A leucine in one of the target's strands, followed by a glycine and an isoleucine, gives this site a nonpolar center with accessible backbone beside it. The target is [ribosomal protein bS18]-alanine N-acetyltransferase from an unclassified Lachnospiraceae bacterium, possibly a single domain of it, and the binder is an antibody Fv. Every structure and binding outcome here comes from computation, with nothing measured.

Target: MSRTRKMTSEDLSQVVKLEKETFSQPWSEKGFEEALLREENCFIVIEDTEIYGYCGYYKVLDEAEVMNVCIRKDSRNRGLGRIMMEALIKEARDAKVSNMILEVRVSNASAIHLYEKLGFVSLGIRKDFYEMPREDAVIMQYLL

Starting design: VH: EVQLVESGGGLVQPGGSLRLSCAASGFESLYIAYHWVRQAPGKGLEWVGWILDRLNITDYADSVKGRFTISADTSKNTAYLQMNSLRAEDTAVYYCARPNGGFDYWGQGTLVTVSS VL: DIQMTQSPSSLSASVGDRVTITCRASQDVSSMLAWYQQKPGKAPKLLIYSASTLQSGVPSRFSGSGSGTDFTLTISSLQPEDFATYYCQQVLSSPFTFGQGTKVEIK

A model of the two together, with the target as the first chain:
Amino acid sequence: MSRTRKMTSEDLSQVVKLEKETFSQPWSEKGFEEALLREENCFIVIEDTEIYGYCGYYKVLDEAEVMNVCIRKDSRNRGLGRIMMEALIKEARDAKVSNMILEVRVSNASAIHLYEKLGFVSLGIRKDFYEMPREDAVIMQYLL
Amino acid sequence: EVQLVESGGGLVQPGGSLRLSCAASGFESLYIAYHWVRQAPGKGLEWVGWILDRLNITDYADSVKGRFTISADTSKNTAYLQMNSLRAEDTAVYYCARPNGGFDYWGQGTLVTVSS
Amino acid sequence: DIQMTQSPSSLSASVGDRVTITCRASQDVSSMLAWYQQKPGKAPKLLIYSASTLQSGVPSRFSGSGSGTDFTLTISSLQPEDFATYYCQQVLSSPFTFGQGTKVEIK
């Protein structure tokens, strides 16, 4: 049913729409296009008849910064976030990434719980990282 | 093996300054998070502040904000706690610790005594 | 700031007793809670993280439970080496506050 695959430029109209609806400082279509051109980066979608979510990472040396984790609001609580993140971690492992770092709103208990179950651990807090509303981020790390 | 070693503690007068070091070894990540925790004699644990090296992300407890500064030298895998305008209530054993779910590795601590 | 309140502040128990220590957070901290043991003159030692996950090398008589604001550390059968002070700590948001501690004395 739901499956993961690499994001392509053909996905970007749906992805940008979800990005704008989800994040206070959304990436533009051009931003995604540029990210997709870099071989070392990895972006995936989770889909069935339509795209239900996406995530990705930027790789610098052997470390990955997880970006833009999003599941469409009407598709949450179906285990899709776990499936998507497991796929991203597998991609990182295959690419010889040594650790992955992410930020998440301190109020986002469900995402924090998911990341903990996957093996991410909290390193600390980035104050006032998010806007609308202004909010701190938890910085979390997964060692591969 | 992962190790954290604090140094630089000693006796200092109120209003004085002191710099503590935390040397890390055995870490497998380019990003090292250092937390400072102190414990006054006979008292409980108090979080002081932290740094994520390479990104220089820091935060501090209100009790030390403006007086203490945390920095890191990534080439030496070492964090520093610069303590200025020291007060008697800053007297404590200072630990550095690594976050990994909780603080799973701690140094042995270094004693700072602020006394006239 | 998230305040962490431990109960009791001290207790005396016999070898073999079941000991329960509670920790209450002033705000929801999800499962982002750790428990530590500290013996005099030593650095704290991590026992439990993520509220209920036993740290490697820690005896199975230690267990943690709870989420949100109410947490419990249990020692199922107290041993002589468990004489120590125990701390909880929330690790969700800075300042990463500790509880005031619970001193456990062995009769």

Heavy- and light-chain residues carry the prefixes H: and L:, and target residues carry none. Numbering runs sequentially along each chain, following no antibody scheme. The central leucine is Leu123. Each trial is compared with the baseline, the best design up to that point.

## Trial 1: H:Asp59

When you put arginine in place of H:Asp59, predicted affinity falls sharply. The aspartate, in CDR-H2, rests against Lys127, and the variant cannot be placed reliably on the target. A likely reason is charge: the swap brings a long, positive side chain toward a stretch that already carries Arg126 and Lys127.

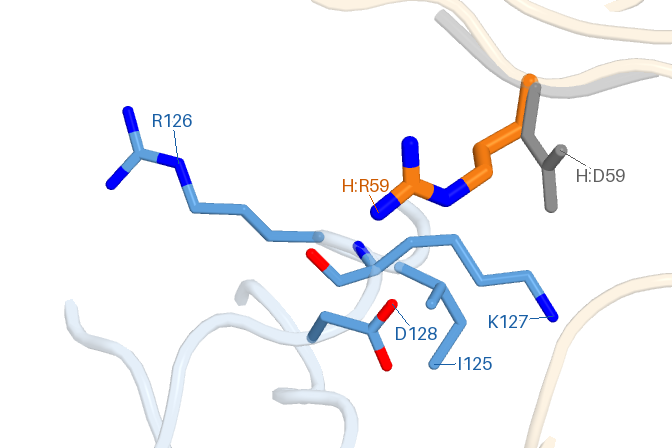
Arginine in place of H:Asp59, overlaid on the earlier design's pose near Ile125, Arg126, Lys127 and Asp128, with the old side chain gray, the new one orange and target residues blue. The close-ups each come from a single predicted structure, whose polar contacts are dashed; some don't hold up in repeat predictions, and the text doesn't count them.

## Trial 2: H:Ala33

With tyrosine in place of H:Ala33, the binder likely ranks far below the baseline. The alanine's methyl group, in CDR-H1, lies directly against Leu123. The variant has no dependable bound structure, which suggests that a phenol ring needs more room than this central position offers.

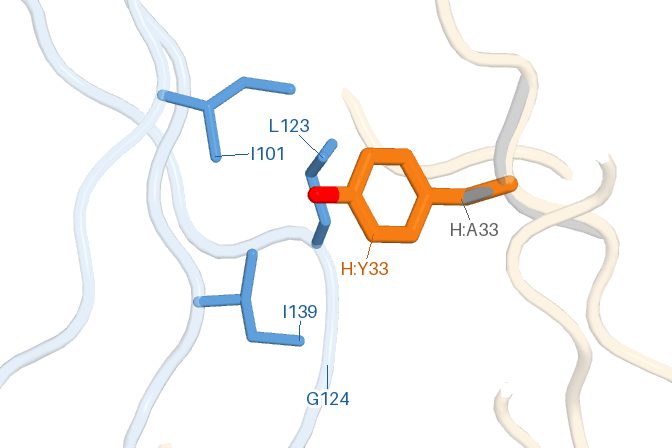
Tyrosine in place of H:Ala33, overlaid on the earlier design's pose near Ile101, Leu123, Gly124 and Ile139.

## Trial 3: H:His35

Were the binder to take on methionine in place of H:His35, the predicted result would be a large loss of binding. The histidine hydrogen-bonds to the backbone of Leu123, and with methionine the binding mode becomes uncertain. Methionine fills similar space but is a poor hydrogen-bond partner, so it may leave that backbone unsatisfied.

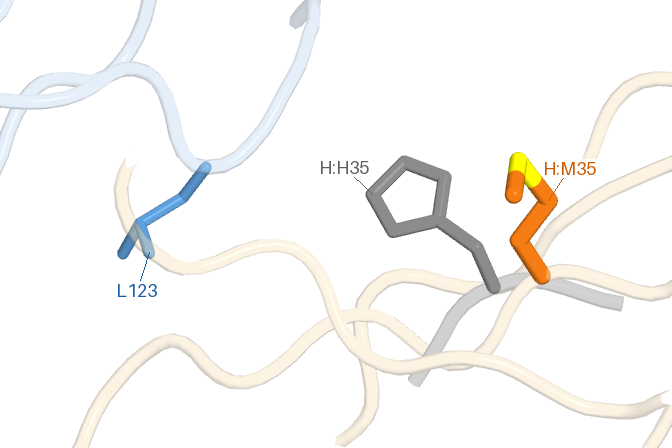
Methionine in place of H:His35, shown with Leu123.

## Trial 4: H:Tyr31, H:Trp50 and L:Ser93

Next to the baseline, a variant with aspartate in place of H:Tyr31, glycine in place of H:Trp50 and aspartate in place of L:Ser93 is predicted to bind far worse. The tyrosine lies against Glu63 and Ile101, the tryptophan covers Leu123, Gly124, Ile125 and Ile139, and the serine only grazes Ile125 and Asp136. No reliable complex emerges. Losing the broad indole ring is a plausible cause, but each new aspartate also lands near a target acid, and the effects cannot be separated.

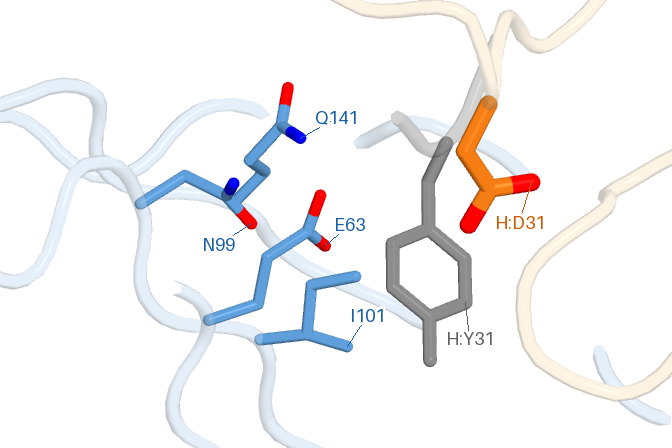
Aspartate in place of H:Tyr31, overlaid on the earlier design's pose near Glu63, Asn99, Ile101 and Gln141.

## Trial 5: H:Ser29, H:Pro99 and L:Ser93

When you put isoleucine in place of H:Ser29, valine in place of H:Pro99 and asparagine in place of L:Ser93, predicted affinity falls. In the baseline, H:Ser29 hydrogen-bonds to Gln141, the CDR-H3 proline sits against Leu123, and L:Ser93 makes only glancing contact. The variant's placement is too uncertain to show new contacts, and this trial alone cannot assign blame.

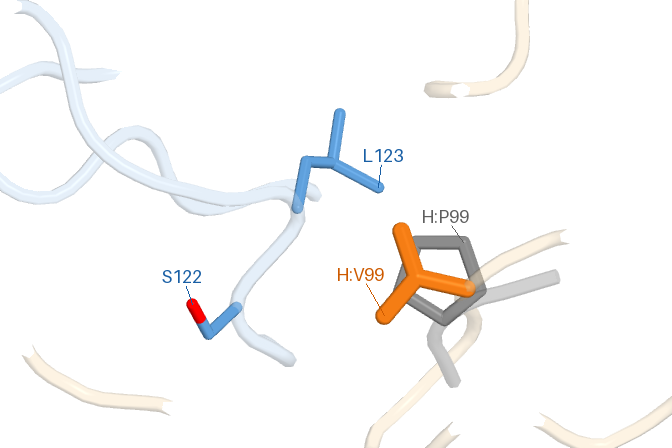
Valine in place of H:Pro99, shown with Ser122 and Leu123.

## Trial 6: H:Ser29

With isoleucine in place of H:Ser29 as the only swap, the binder likely ranks far below the baseline. The hydroxyl that bonds to Gln141 is gone, and again no trustworthy complex is found. A branched hydrocarbon probably suits this polar spot badly, and it could account for the previous trial's loss.

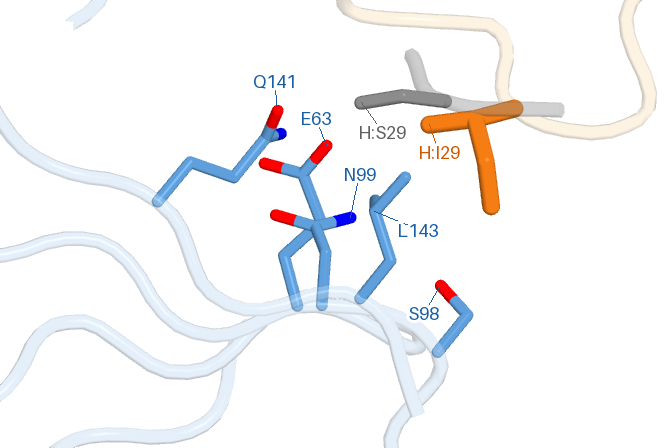
Isoleucine in place of H:Ser29, shown with Glu63, Ser98, Asn99, Gln141 and Leu143.

## Trial 7: L:Ser31

Were the binder to take on threonine in place of L:Ser31, binding is expected to stay about the same. The CDR-L1 serine brushes His113 and Glu116, while threonine brushes only Glu116. An extra methyl group seems to matter little at this edge, and the baseline keeps serine.

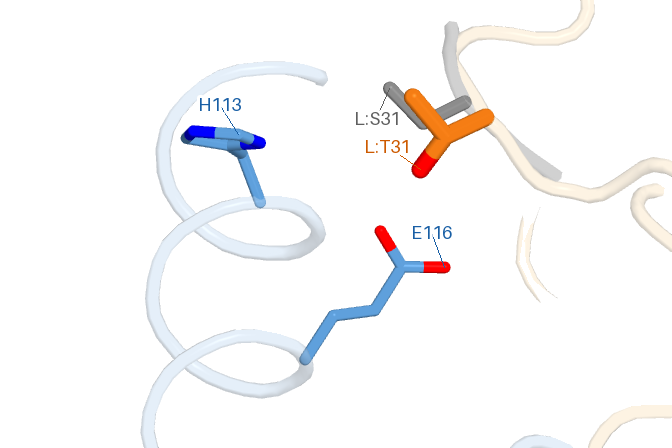
Threonine in place of L:Ser31, shown with His113 and Glu116.

## Trial 8: H:Leu30

Next to the baseline, the variant with isoleucine in place of H:Leu30 is predicted to bind about equally well. Both residues lean on Glu63 and hydrogen-bond to it through their own backbone. That bond needs no particular side chain, which may explain why the isomers behave alike. Leucine stays.

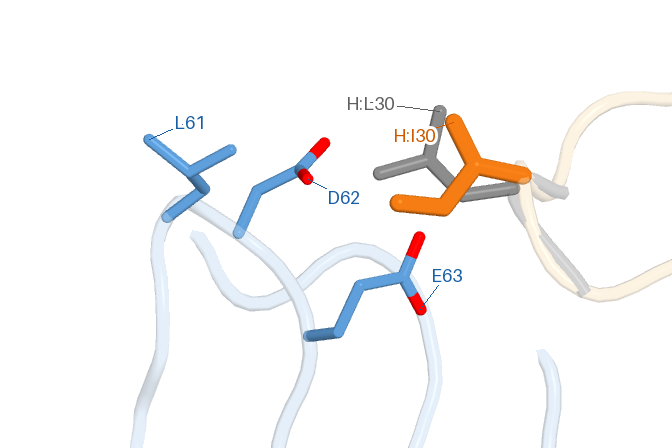
Isoleucine in place of H:Leu30, shown with Leu61, Asp62 and Glu63.

## Trial 9: L:Ser93

When you put asparagine in place of L:Ser93 on its own, predicted affinity rises. Where the CDR-L3 serine hardly reaches Ile125 and Asp136, asparagine settles against the first and hydrogen-bonds to the second. H:Trp50 also gains a hydrogen bond to the Ile125 backbone. The longer, neutral amide apparently spans the gap and gives the acid a donor, a benefit masked by the accompanying swaps in trial 5. This variant becomes the baseline.

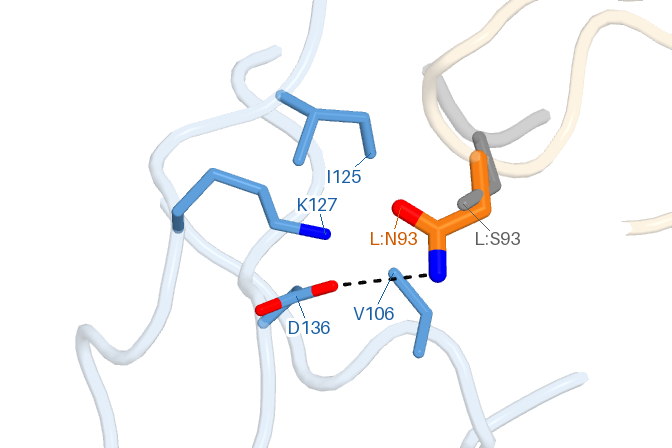
Asparagine in place of L:Ser93, shown with Val106, Ile125, Lys127 and Asp136.

## Trial 10: L:Ser30

With leucine in place of L:Ser30, the binder likely ranks above the baseline. Serine only skims Ala109, whereas leucine lies against both Ala109 and Ile112 on the target's helix. L:Met32 loosens its hold on Ile112, but covering this nonpolar patch with a nonpolar side chain seems to outweigh that. The leucine is carried forward alongside L:Asn93.

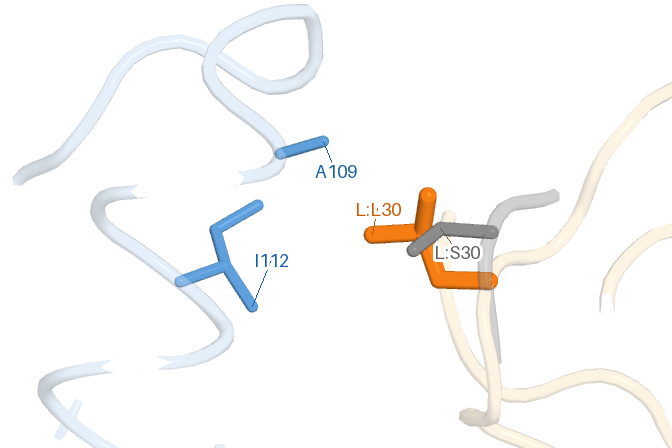
Leucine in place of L:Ser30, shown with Ala109 and Ile112.

## Trial 11: H:Leu30, H:Asn100 and L:Met32

Were the binder to take on lysine in place of H:Leu30, glutamate in place of H:Asn100 and leucine in place of L:Met32, the predicted result would be a large loss of binding. The lysine trades contact with Glu63 for a salt bridge to Asp62, and H:Arg54 pairs with Glu63. The new leucine meets Ile112 and Glu116 more closely than methionine does. The glutamate grazes Val121, as asparagine does, and also Leu143. These contacts do not explain the loss, though a charge beside nonpolar residues may be costly.

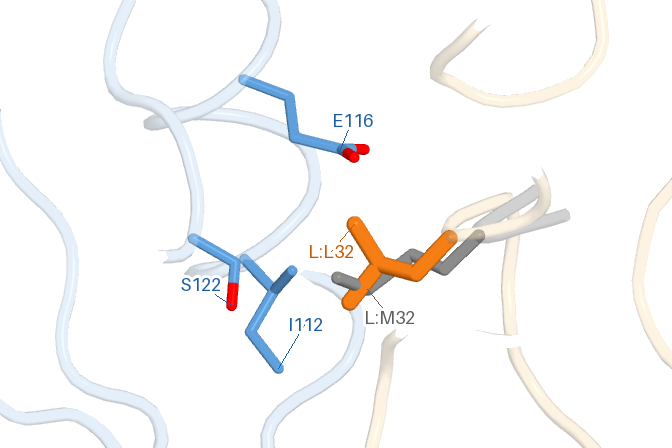
Leucine in place of L:Met32, shown with Ile112, Glu116 and Ser122.

## Trial 12: H:Ile57

Next to the baseline, the variant with glutamate in place of H:Ile57 is predicted to bind worse. Isoleucine touches both Arg126 and Ile139; glutamate stays against Arg126 and forms a salt bridge with it, but leaves Ile139. Nearby, H:Leu55 reaches Arg126 and H:Asp59 pairs with Lys127, while H:Trp50 loses its Ile139 contact and its bond to the Ile125 backbone. The added charge pairs apparently do not repay the disturbed fit around the tryptophan.

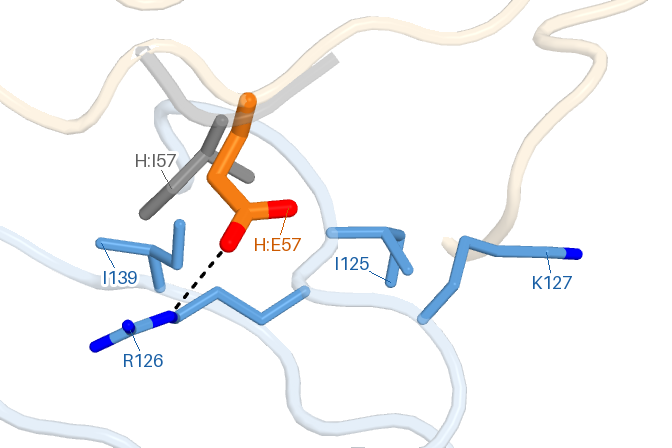
Glutamate in place of H:Ile57, shown with Ile125, Arg126, Lys127 and Ile139.

## Trial 13: H:Pro99

When you put valine in place of H:Pro99 by itself, predicted affinity falls. Valine still meets Leu123 and H:Arg54 gains a salt bridge to Glu63, but H:Trp50 again loses its bond to the Ile125 backbone. Proline's ring may hold CDR-H3 in a shape that seats the neighboring residues well, something nonpolar contact alone would not supply.

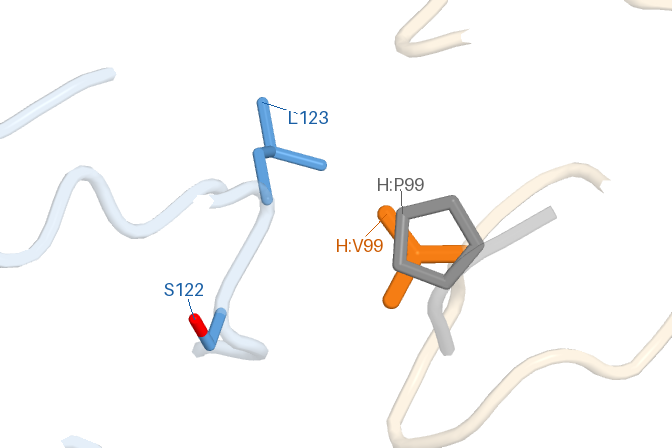
Valine in place of H:Pro99, shown with Ser122 and Leu123.

## Trial 14: H:Ile32, H:Leu55 and L:Phe96

With arginine in place of H:Ile32, tyrosine in place of H:Leu55 and leucine in place of L:Phe96, the binder likely ranks above the baseline. Neither residue at H:32 makes lasting contact with the target. Tyrosine lies against Glu65 and hydrogen-bonds to it, where H:Leu55 has no stable partner. The smaller L:Leu96 gives up phenylalanine's contact with Gly124 and only brushes Ile125.

The wider interface shifts too. H:Arg54 forms a salt bridge with Glu63, H:Gly101 bonds backbone to backbone with Ser122, and L:Ser50 hydrogen-bonds to Glu116, while H:Ala33 and H:Leu52 draw away from Leu123. The new polar contacts plausibly drive the gain, but no single swap can be credited. All three enter the baseline.

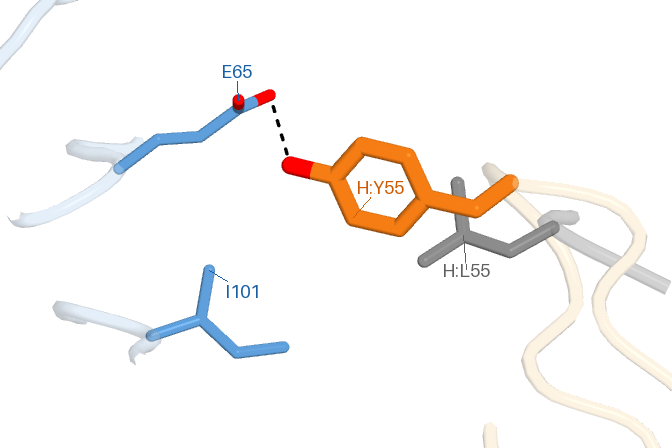
Tyrosine in place of H:Leu55, shown with Glu65 and Ile101.

## Trial 15: H:Ser29, H:Leu30 and H:Pro99

Were the binder to take on glutamine in place of H:Ser29, methionine in place of H:Leu30 and glutamate in place of H:Pro99, a large loss of binding is predicted. Glutamine drops the serine's hydrogen bond, now made to Asn99, and methionine loses the leucine's light contacts with Asp62, Glu63 and Asn99. Glutamate keeps touching Leu123 and adds hydrogen bonds to Ser122 and the Gly124 backbone, yet H:Tyr55 leaves Glu65 and L:Ser50 loses its bond to Glu116. Blame cannot be divided, though the result agrees with the earlier losses on replacing that serine or that proline.

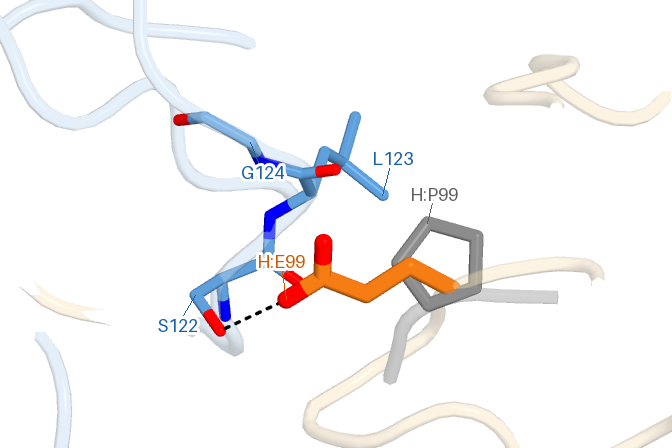
Glutamate in place of H:Pro99, shown with Ser122, Leu123 and Gly124.

## Trial 16: H:Leu30, H:Ile57 and L:Leu92

Next to the baseline, a variant with alanine in place of H:Leu30, asparagine in place of H:Ile57 and phenylalanine in place of L:Leu92 is predicted to bind far worse. Alanine makes a backbone hydrogen bond to Glu63, asparagine adds a hydrogen bond to the existing Arg126 contact, and phenylalanine meets Val106 as leucine does. However, H:Trp50 and H:Leu52 both lose Ile139. As in trial 12, a polar residue at H:57 coincides with uncovering Ile139, although the other swaps may contribute here.

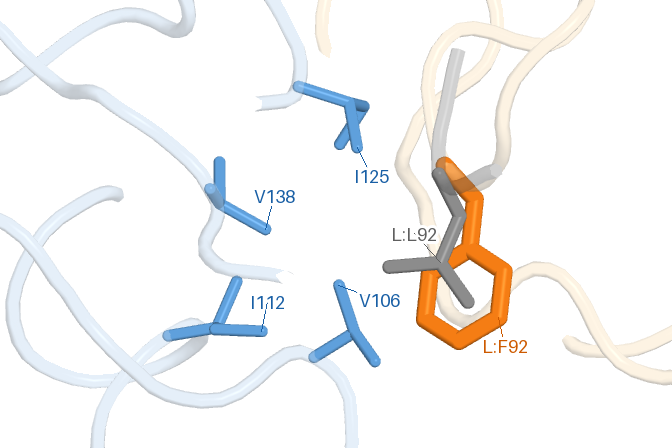
Phenylalanine in place of L:Leu92, shown with Val106, Ile112, Ile125 and Val138.

## Trial 17: H:Tyr31

When you put glycine in place of H:Tyr31, predicted affinity roughly holds. The tyrosine lies across Glu63, Asn99 and Ile101, whereas glycine merely grazes Gln141, and the bond from L:Ser50 to Glu116 also disappears. The contacts do not explain why so much can go at so little cost. The ring seems dispensable in this background, but the baseline retains it.

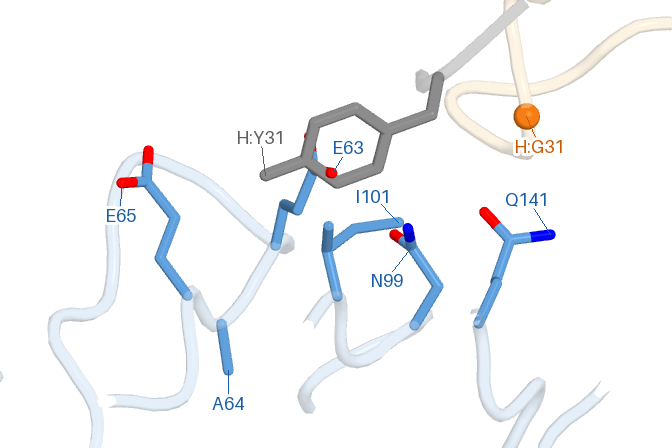
Glycine in place of H:Tyr31, shown with Glu63, Ala64, Glu65, Asn99, Ile101 and Gln141.

## What the predictions favor

The best design is the one from trial 14, carrying L:Asn93, L:Leu30, H:Arg32, H:Tyr55 and L:Leu96. It is predicted to bind far better than the starting design, and its interface is modelled with confidence.

Final design: VH: EVQLVESGGGLVQPGGSLRLSCAASGFESLYRAYHWVRQAPGKGLEWVGWILDRYNITDYADSVKGRFTISADTSKNTAYLQMNSLRAEDTAVYYCARPNGGFDYWGQGTLVTVSS VL: DIQMTQSPSSLSASVGDRVTITCRASQDVLSMLAWYQQKPGKAPKLLIYSASTLQSGVPSRFSGSGSGTDFTLTISSLQPEDFATYYCQQVLNSPLTFGQGTKVEIK

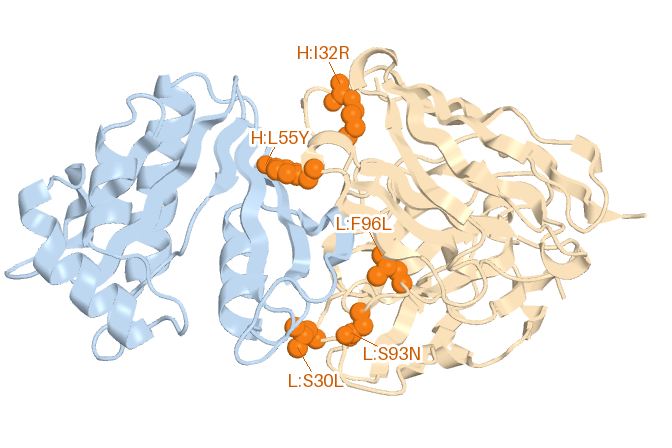
The whole final complex, with the target pale blue, the binder pale orange and side chains that differ from the start as orange spheres.

The predictions favor a close fit over Leu123, Gly124, Ile125 and Ile139, with hydrogen bonds to the strand's backbone. That means histidine at H:35, proline at H:99, a small residue at H:33 and a nonpolar one at H:57. Tryptophan at H:50 looks central, though its removal is never tested alone.

Around that center, they favor a small hydroxyl at H:29 near Asn99 and Gln141, an acid at H:59 beside Lys127, and leucine at L:30 against the helix. A neutral amide at L:93 helps when introduced, although its contacts are no longer prominent in the final model. Tyrosine at H:55 offers Glu65 a donor, but is supported only together with H:Arg32 and L:Leu96. H:31 tolerates glycine, and H:30 and L:31 accept conservative swaps.

The predictions argue against bulk at H:33, positive charge facing Lys127, and swaps that uncover Ile139. A new salt bridge or hydrogen bond is not enough by itself: several variants gain one and are still predicted to bind worse.